# A nanobody against a Deinococcus CheW-like protein

The surface covered by this nanobody was a patch of strands flanked by short helices and loops, mixing hydrophobic side chains, charged groups and exposed backbone. It belonged to a CheW-like domain-containing protein from Deinococcus.

Target sequence: MTRLERRAARLAAPLDAQRPPVNALLLRVAGEEYAAPLAQLLEILPANLTALPRTAPHVAGLQVVRGELLGVLRADVLLTGRAHPPPRPGRVLVTAAGAGTCGLLVDDATDLVWVDDQLQPAPFHSPGVSGLTAAGLAVLDLHRLLHALPAPWRPAP

Starting nanobody: QVQLQESGGGLVQAGGSLRLSCAASGQTGDLNMVGWFRQAPGKEREFVALIFLSAGTKYYADSVQGRFTISRDNAETTVYLQMNSLKPEDTAVYYCAARLRGETPPDGGFAYWGQGTQVTVSS

Structure prediction before any mutation:
């Protein structure tokens, strides 16, 4: 089906059957752009972290959210394997992690976009990347990214 | 089941203001996000504004940034769209849409939609 035919079909469909104009958050980590699905996001917060001494490189710290502590991990370490200068002020993406929640520190969360579900395979292995759009934008799977981490970081139930 | 009802649309002169309301009813305890969308005749539905209800984080389409403000009543399940400095190109049917925590339509979209409210901006 051509792009024009897909557009015409969307315009003719019942309102609740039309695809939304946005389904993902455009964000930056370590100078690169990524998309995170809205379906995996519970909140997006300004970063307000309390650092933890002597923690693993991927641990950014803790943030208080509605009176509870949220463990926050560094997306730059999880995605690239290396720490980069920390963002100032940065954003924290909140997602489900097991029975609880976890935050991911990113440099910025700038825009809402629509990403097609037909993704190209990434050229390198990355457990947190679902694939690339036709334009080369990496689409994340936040739940898969978090499952690749060592057990001591997992949030308590 | 959540039901959404828009109100506040109407006819207004260019440069004028309107405030739209999206009242949610039913099982609203798990609302996560509410967005405003609009559709002019013969055009695709476009994103206008979105709010994450827990922390109040907001996003706007470039075409409305600085003119429109999305907000909510913290004591109620009503989301507002304040539209200032209205232009004829803002003429459209405006829809609110919502998603609940833990509900994910296959396309990543919004599961609940209002019926729409007409906004007409005359020159």
């Amino acid at each position: 089906m051509t792009r024009l035919e897909r557009r015409a079909a969307r315009l003719a469909a019942p309102l609740d059957a039309q695809r939304p104009p946005v389904n993902a958050l455009l964000l930056r980590v370590a100078g690169e752009e990524y998309a995170a699905p809205l379906a995996q996001l519970l909140e997006i917060l300004p970063a307000n972290l309390t650092a933890l001494p002597r923690t693993a490189p991927h641990v950014a710290g803790l943030q208080v959210v509605r009176g509870e502590l949220l463990g926050v991990l560094r997306a730059d370490v999880l995605l690239t394997g290396r720490a980069h200068p920390p963002p100032r002020p940065g954003r924290v993406l909140v997602t489900a992690a097991g029975a609880g929640t976890c935050g991911l520190l990113v440099d910025d969360a700038t825009d809402l976009v629509w990403v097609d579900d037909q993704l190209q395979p990434a050229p390198f292995h990355s457990p947190g990347v679902s694939g690339l759009t036709a334009a080369g934008l990496a689409v994340l799977d936040l739940h898969r990214l978090l499952h690749a981490l060592p057990a001591p970081w997992r949030p308590a139930p | 089941q959540v039901q959404l009802q828009e109100s506040g649309g109407g006819l207004v002169q260019a440069g004028g203001s309107l405030r739209l309301s999206c009242a949610a009813s039913g099982q609203t305890g798990d609302l996560n996000m509410v967005g405003w969308f609009r559709q002019a005749p013969g055009k695709e539905r476009e994103f206008v504004a979105l709010i994450f209800l827990s922390a109040g984080t907001k996003y706007y389409a470039d075409s409305v940034q600085g003119r429109f403000t999305i907000s909510r009543d913290n004591a109620e399940t009503t989301v507002y769209l304040q539209m200032n400095s209205l232009k004829p190109e803002d003429t459209a049917v405006y829809y609110c849409a919502a998603r609940l925590r833990g509900e994910t339509p296959p396309d990543g979209g919004f599961a609940y939609w209002g019926q729409g409210t007409q906004v007409t901006v005359s020159s």

All structures and outcomes here came from computational prediction, not measurement, and real binding may differ. Residues are numbered sequentially along each chain, not by an antibody scheme. Each round edited the best nanobody so far, called the reference, and was compared with it.

## The CDR loops across the site

Round 1 tried F52Y+G108A, and computed binding went down sharply. In the reference, CDR2's Phe52 rested against target Ile44, while CDR3's Gly108 only grazed target Pro20 and Asn23. The edited nanobody could not be placed with confidence, so no contacts showed whether the added hydroxyl, the added methyl or both were responsible.

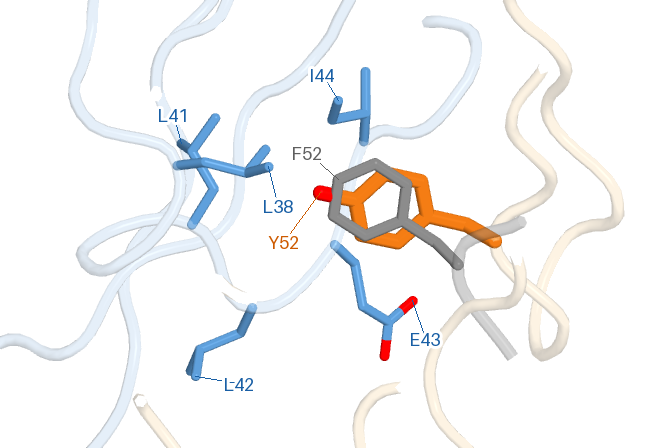
F52Y is shown with the old side chain in gray, the new one in orange, and target Leu38 and Leu41 through Ile44 in blue. Throughout, dashed lines are the polar contacts of just the one model drawn; the discussion ignores those that don't recur across predictions.

In round 2, N32M+G109M gave a much poorer predicted binder. In CDR1, Asn32 had hydrogen-bonded to the backbone of target Leu41, whereas methionine lay against target Leu42. In CDR3, Gly109 had hardly reached target Pro20, whereas methionine spread over Pro20, Val22, Asn23 and Leu38. Meanwhile, binder Met33 lost target Leu38, and binder Asp107 lost its backbone hydrogen bond to target Asn23. The long side chains may have displaced their neighbours.

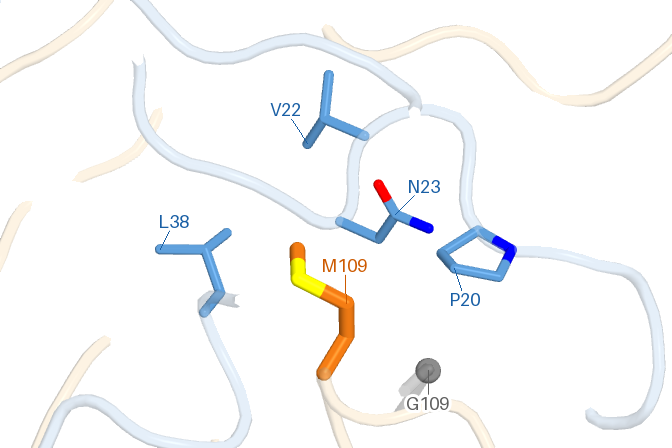
G109M is shown with target Pro20, Val22, Asn23 and Leu38.

Round 3 brought D107G+G109P, which was expected to enhance affinity. Gly107 gave up the hydrogen bond to target Asn23 and most of the contact with Pro20. However, Pro109 settled against target Asn23 and Leu38, and binder Arg99 gained a hydrogen bond to the backbone of target Ala39. Proline's compact ring may have filled space while stiffening CDR3, though neither edit was tested alone. Both were carried forward in the new reference.

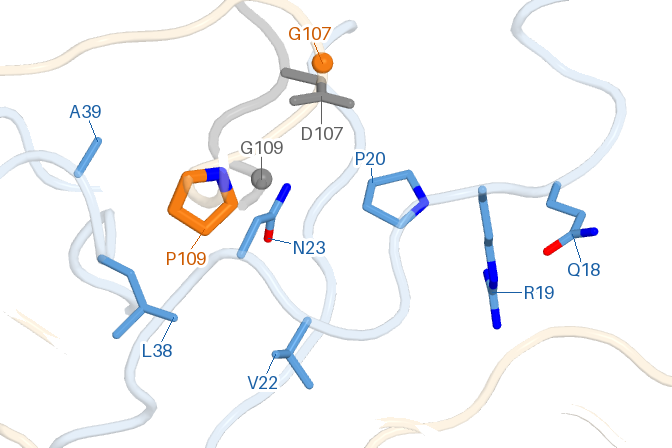
D107G+G109P is shown with target residues including Pro20, Asn23, Leu38 and Ala39.

With F110I in round 4, the nanobody was predicted to bind far more weakly. CDR3's Phe110 had only brushed target Val22, and isoleucine made no lasting contact. Elsewhere in the loop, Arg99 lost its bond to target Ala39, and Arg101 left target Leu42 and approached the like charge of target Arg66. This suggested that the aromatic ring supported the shape of CDR3.

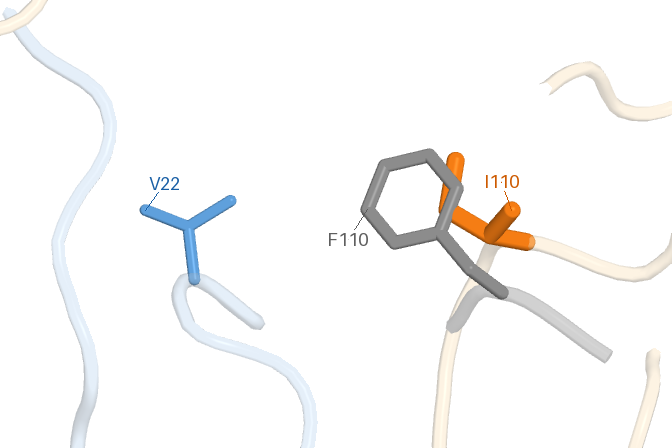
F110I is shown with target Val22.

## CDR2 and the target strands

Round 5 made the single edit F52L, and the result was far inferior by the score. In this reference, binder Phe52 lay along target Leu41, Leu42, Glu43 and Ile44. With leucine, no reliable binding arrangement emerged. Hydrophobicity alone was apparently insufficient, perhaps because this stretch suited a broad, flat ring.

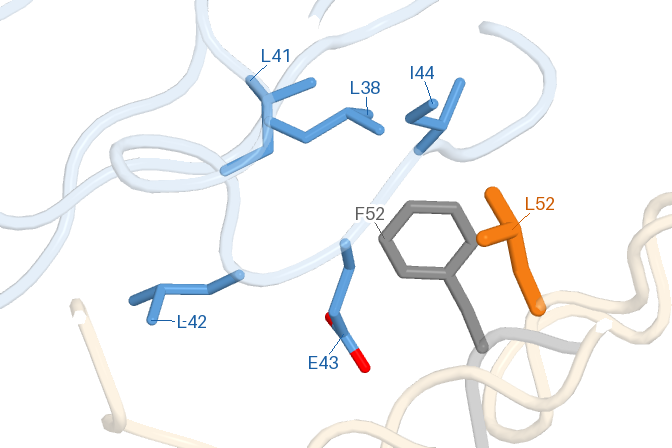
F52L is shown with target Leu38 and Leu41 through Ile44.

S54A+T57G, in round 6, was expected to reduce affinity greatly. Binder Ser54 had hydrogen-bonded to target Arg66, while binder Thr57 had both leaned on target Ile44 and bonded to its backbone. The smaller replacements, lacking hydroxyls, scarcely reached those partners. Binder Glu44 also lost its salt bridge to target Arg19, and binder Tyr59 its bond to the backbone of target Ala109, suggesting a wider loosening.

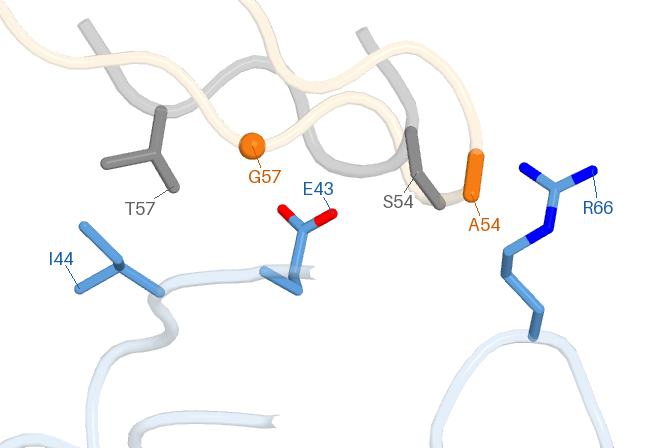
S54A+T57G is shown with target Glu43, Ile44 and Arg66.

Round 7 tested Y59G, and computed binding fell steeply. Binder Tyr59 had covered target Leu25, Ile44, Ala109, Thr110 and Leu112, besides hydrogen-bonding to the Ala109 backbone. With glycine, the nanobody's placement became uncertain, plausibly because a side chain bridging several strands was gone.

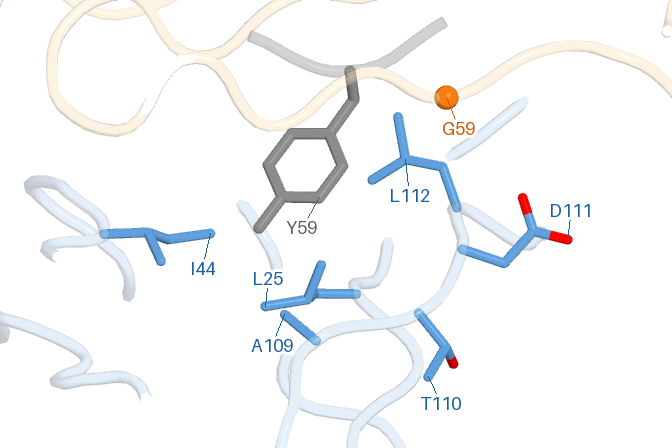
Y59G is shown with target Leu25, Ile44 and Ala109 through Leu112.

In round 8, F52V+E103N produced a far poorer predicted binder. Val52 kept only target Ile44 from the ring's former partners, and CDR3's Asn103 lost glutamate's faint contact with target Ala39. The nanobody shifted: its Ser54 switched from target Arg66 to the Ile44 backbone, its Thr57 lost the bond there, and its Arg45 left target Pro21. New contacts from binder Met33 and Arg99 did not compensate. Given round 5, losing the ring was the likelier cause.

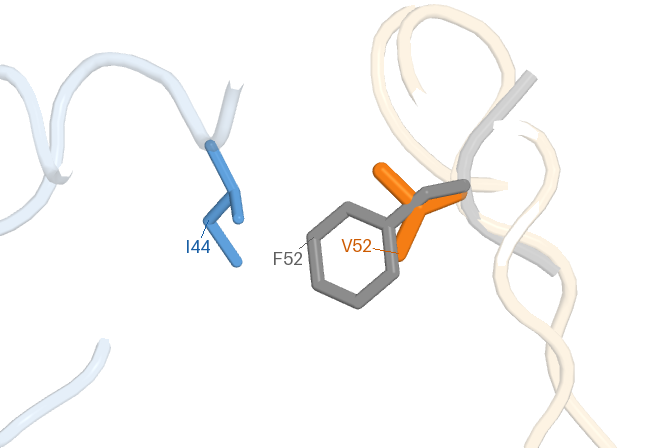
F52V is shown with target Ile44, with the old binder laid onto the new pose.

## Around target Leu42 and Ile44

Round 9 introduced N32V, and the design was predicted to bind more tightly. Binder Asn32, which in this reference hydrogen-bonded to the backbone of target Leu42, gave way to a valine nestled against that leucine. Binder Arg99 also gained a bond to the backbone of target Leu41. A compact hydrophobic group seemed to suit the spot. Methionine had reached the same leucine in round 2, but it was longer and came with a second edit. N32V joined the reference.

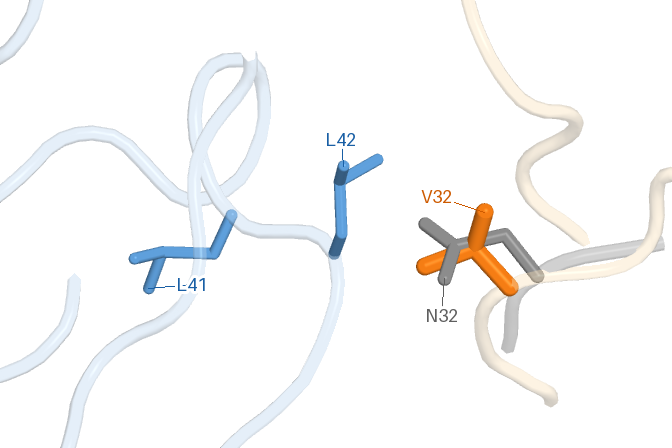
N32V is shown with target Leu41 and Leu42.

After T57V in round 10, computed binding stayed about level, and the edit was not kept. Valine, similar to threonine in shape, preserved the contact with target Ile44 but not the hydrogen bond. The bond from binder Ser54 to target Arg66 also vanished, along with some packing by binder Met33 and Phe52. Those two hydrogen bonds thus looked dispensable, hinting that lost bulk at position 57 had mattered in round 6.

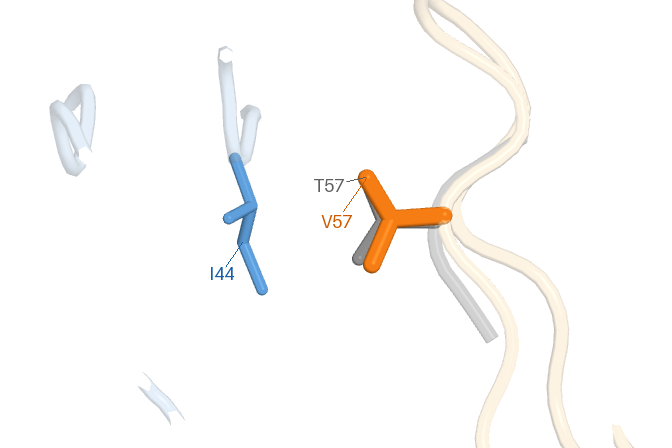
T57V is shown with target Ile44.

Round 11 combined F52L+G107P, which was expected to reduce affinity severely. Binder Phe52 had contacted target Leu41, Glu43 and Ile44, while Gly107 had skimmed target Gln18 and Pro20. No dependable complex was obtained. F52L alone had done the same earlier, so proline's own effect could not be read.

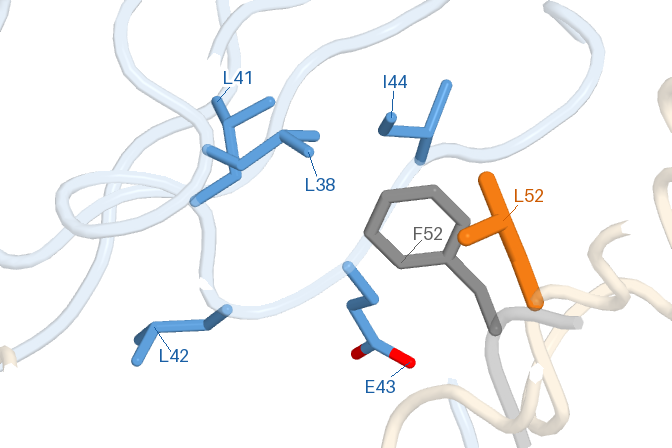
F52L is shown with target Leu38, Leu41, Leu42, Glu43 and Ile44.

## CDR3 and the patch under Tyr59

E103L+P106N, in round 12, was about equal to the reference by the score. Neither glutamate nor leucine at binder position 103 held on to the target. Pro106 had lightly touched target Asp16, and asparagine formed a hydrogen bond to its backbone. That bond may simply have replaced one to water. Neither edit was retained.

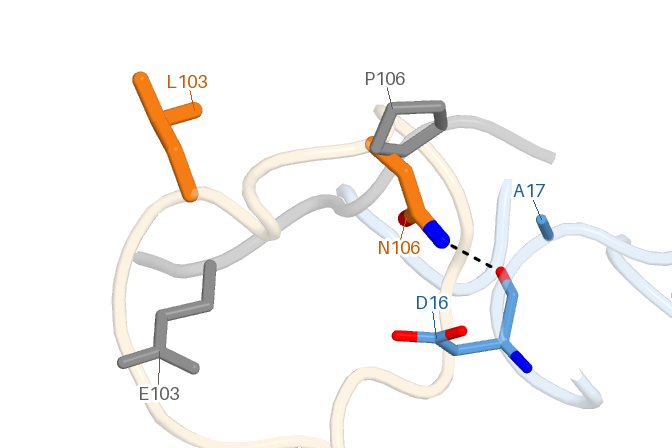
E103L+P106N is shown with target Asp16 and Ala17.

Round 13 tried Y59F, and predicted affinity was essentially unchanged. Phenylalanine lost the contact and hydrogen bond with target Ala109, but still covered target Leu25, Ile44, Thr110, Asp111 and Leu112. The ring, more than the hydroxyl, appeared to do the work. The reference kept tyrosine.

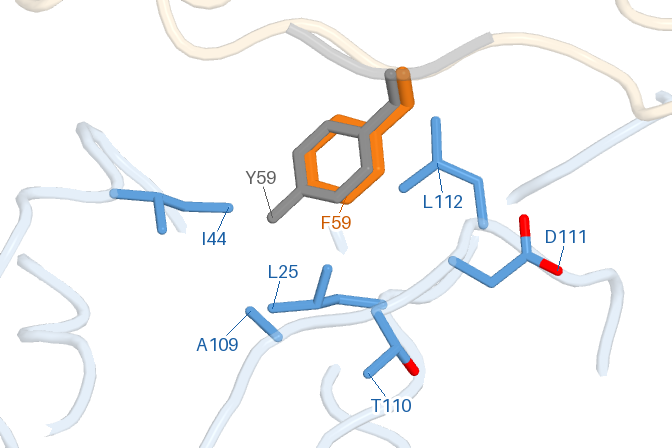
Y59F is shown with target Leu25, Ile44 and Ala109 through Leu112.

With Y59H+G107S in round 14, computed binding dropped a long way. Of tyrosine's target partners, His59 retained only Leu112. Binder Ser107 bonded to the backbone of target Asp16 and touched Ala17, and binder Arg45 and Phe52 gained contacts, while binder Met33 lost target Leu38. The smaller, more polar histidine probably covered the hydrophobic patch poorly, although the edits were not separated.

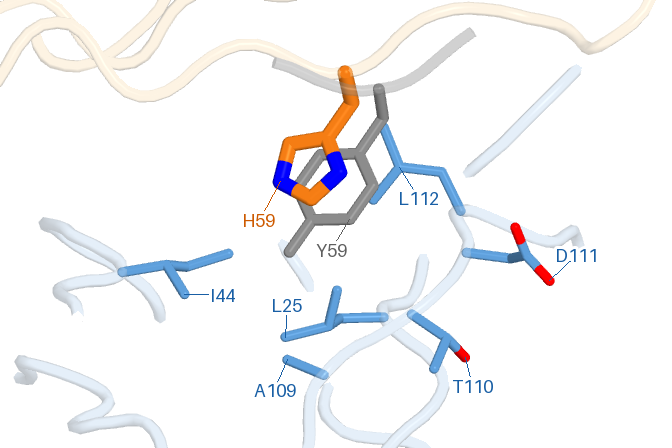
Y59H is shown with target Leu25, Ile44 and Ala109 through Leu112.

In round 15, R101S gave a comparable predicted binder and was not adopted. CDR3's Arg101 had lain against target Leu42, which serine scarcely reached, and binder Met33 again lost target Leu38. Neither contact seemed essential.

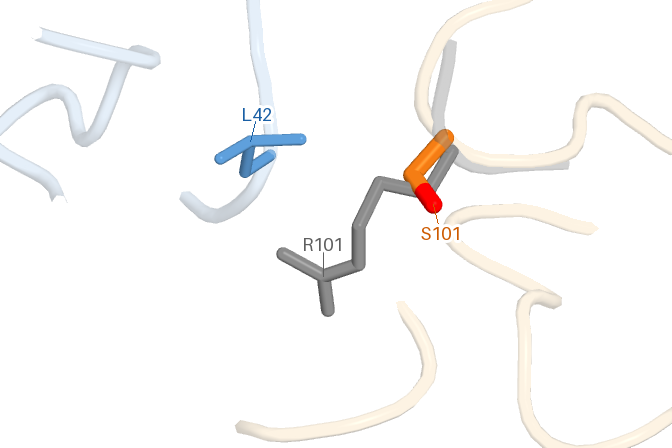
R101S is shown with target Leu42.

## The whole interface

The best design was the one from round 9, carrying N32V+D107G+G109P. It was a far better predicted binder than the start, with a confidently modelled interface.

Final nanobody: QVQLQESGGGLVQAGGSLRLSCAASGQTGDLVMVGWFRQAPGKEREFVALIFLSAGTKYYADSVQGRFTISRDNAETTVYLQMNSLKPEDTAVYYCAARLRGETPPGGPFAYWGQGTQVTVSS

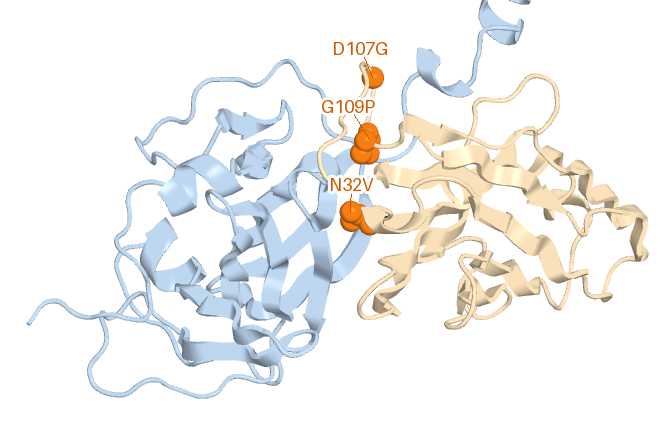
The final complex is shown with the target in pale blue, the binder in pale orange, and the side chains that differ from the start as orange spheres.

Above all, the predictions favored two aromatic rings in the binder's CDR2: phenylalanine at 52, along target Leu41 to Ile44, and tyrosine or phenylalanine at 59, over target Leu25, Ile44 and Leu112. They also favored valine at 32 against target Leu42, a branched threonine or valine at 57 against target Ile44, and Pro109 together with Gly107. Binder Phe110 was worth keeping despite its slight contact. Framework residues, including Phe37 and Phe47 over target Val22, also lined the interface but were never varied.

Binder positions 101, 103 and 106 tolerated the changes tried. The predictions argued against replacing Phe52 or stripping the ring from 59. They also disfavored the paired edits that shrank 54 and 57, put methionines at 32 and 109, or brought histidine to 59. Overall, they favored well-fitted hydrophobic side chains over any single hydrogen bond.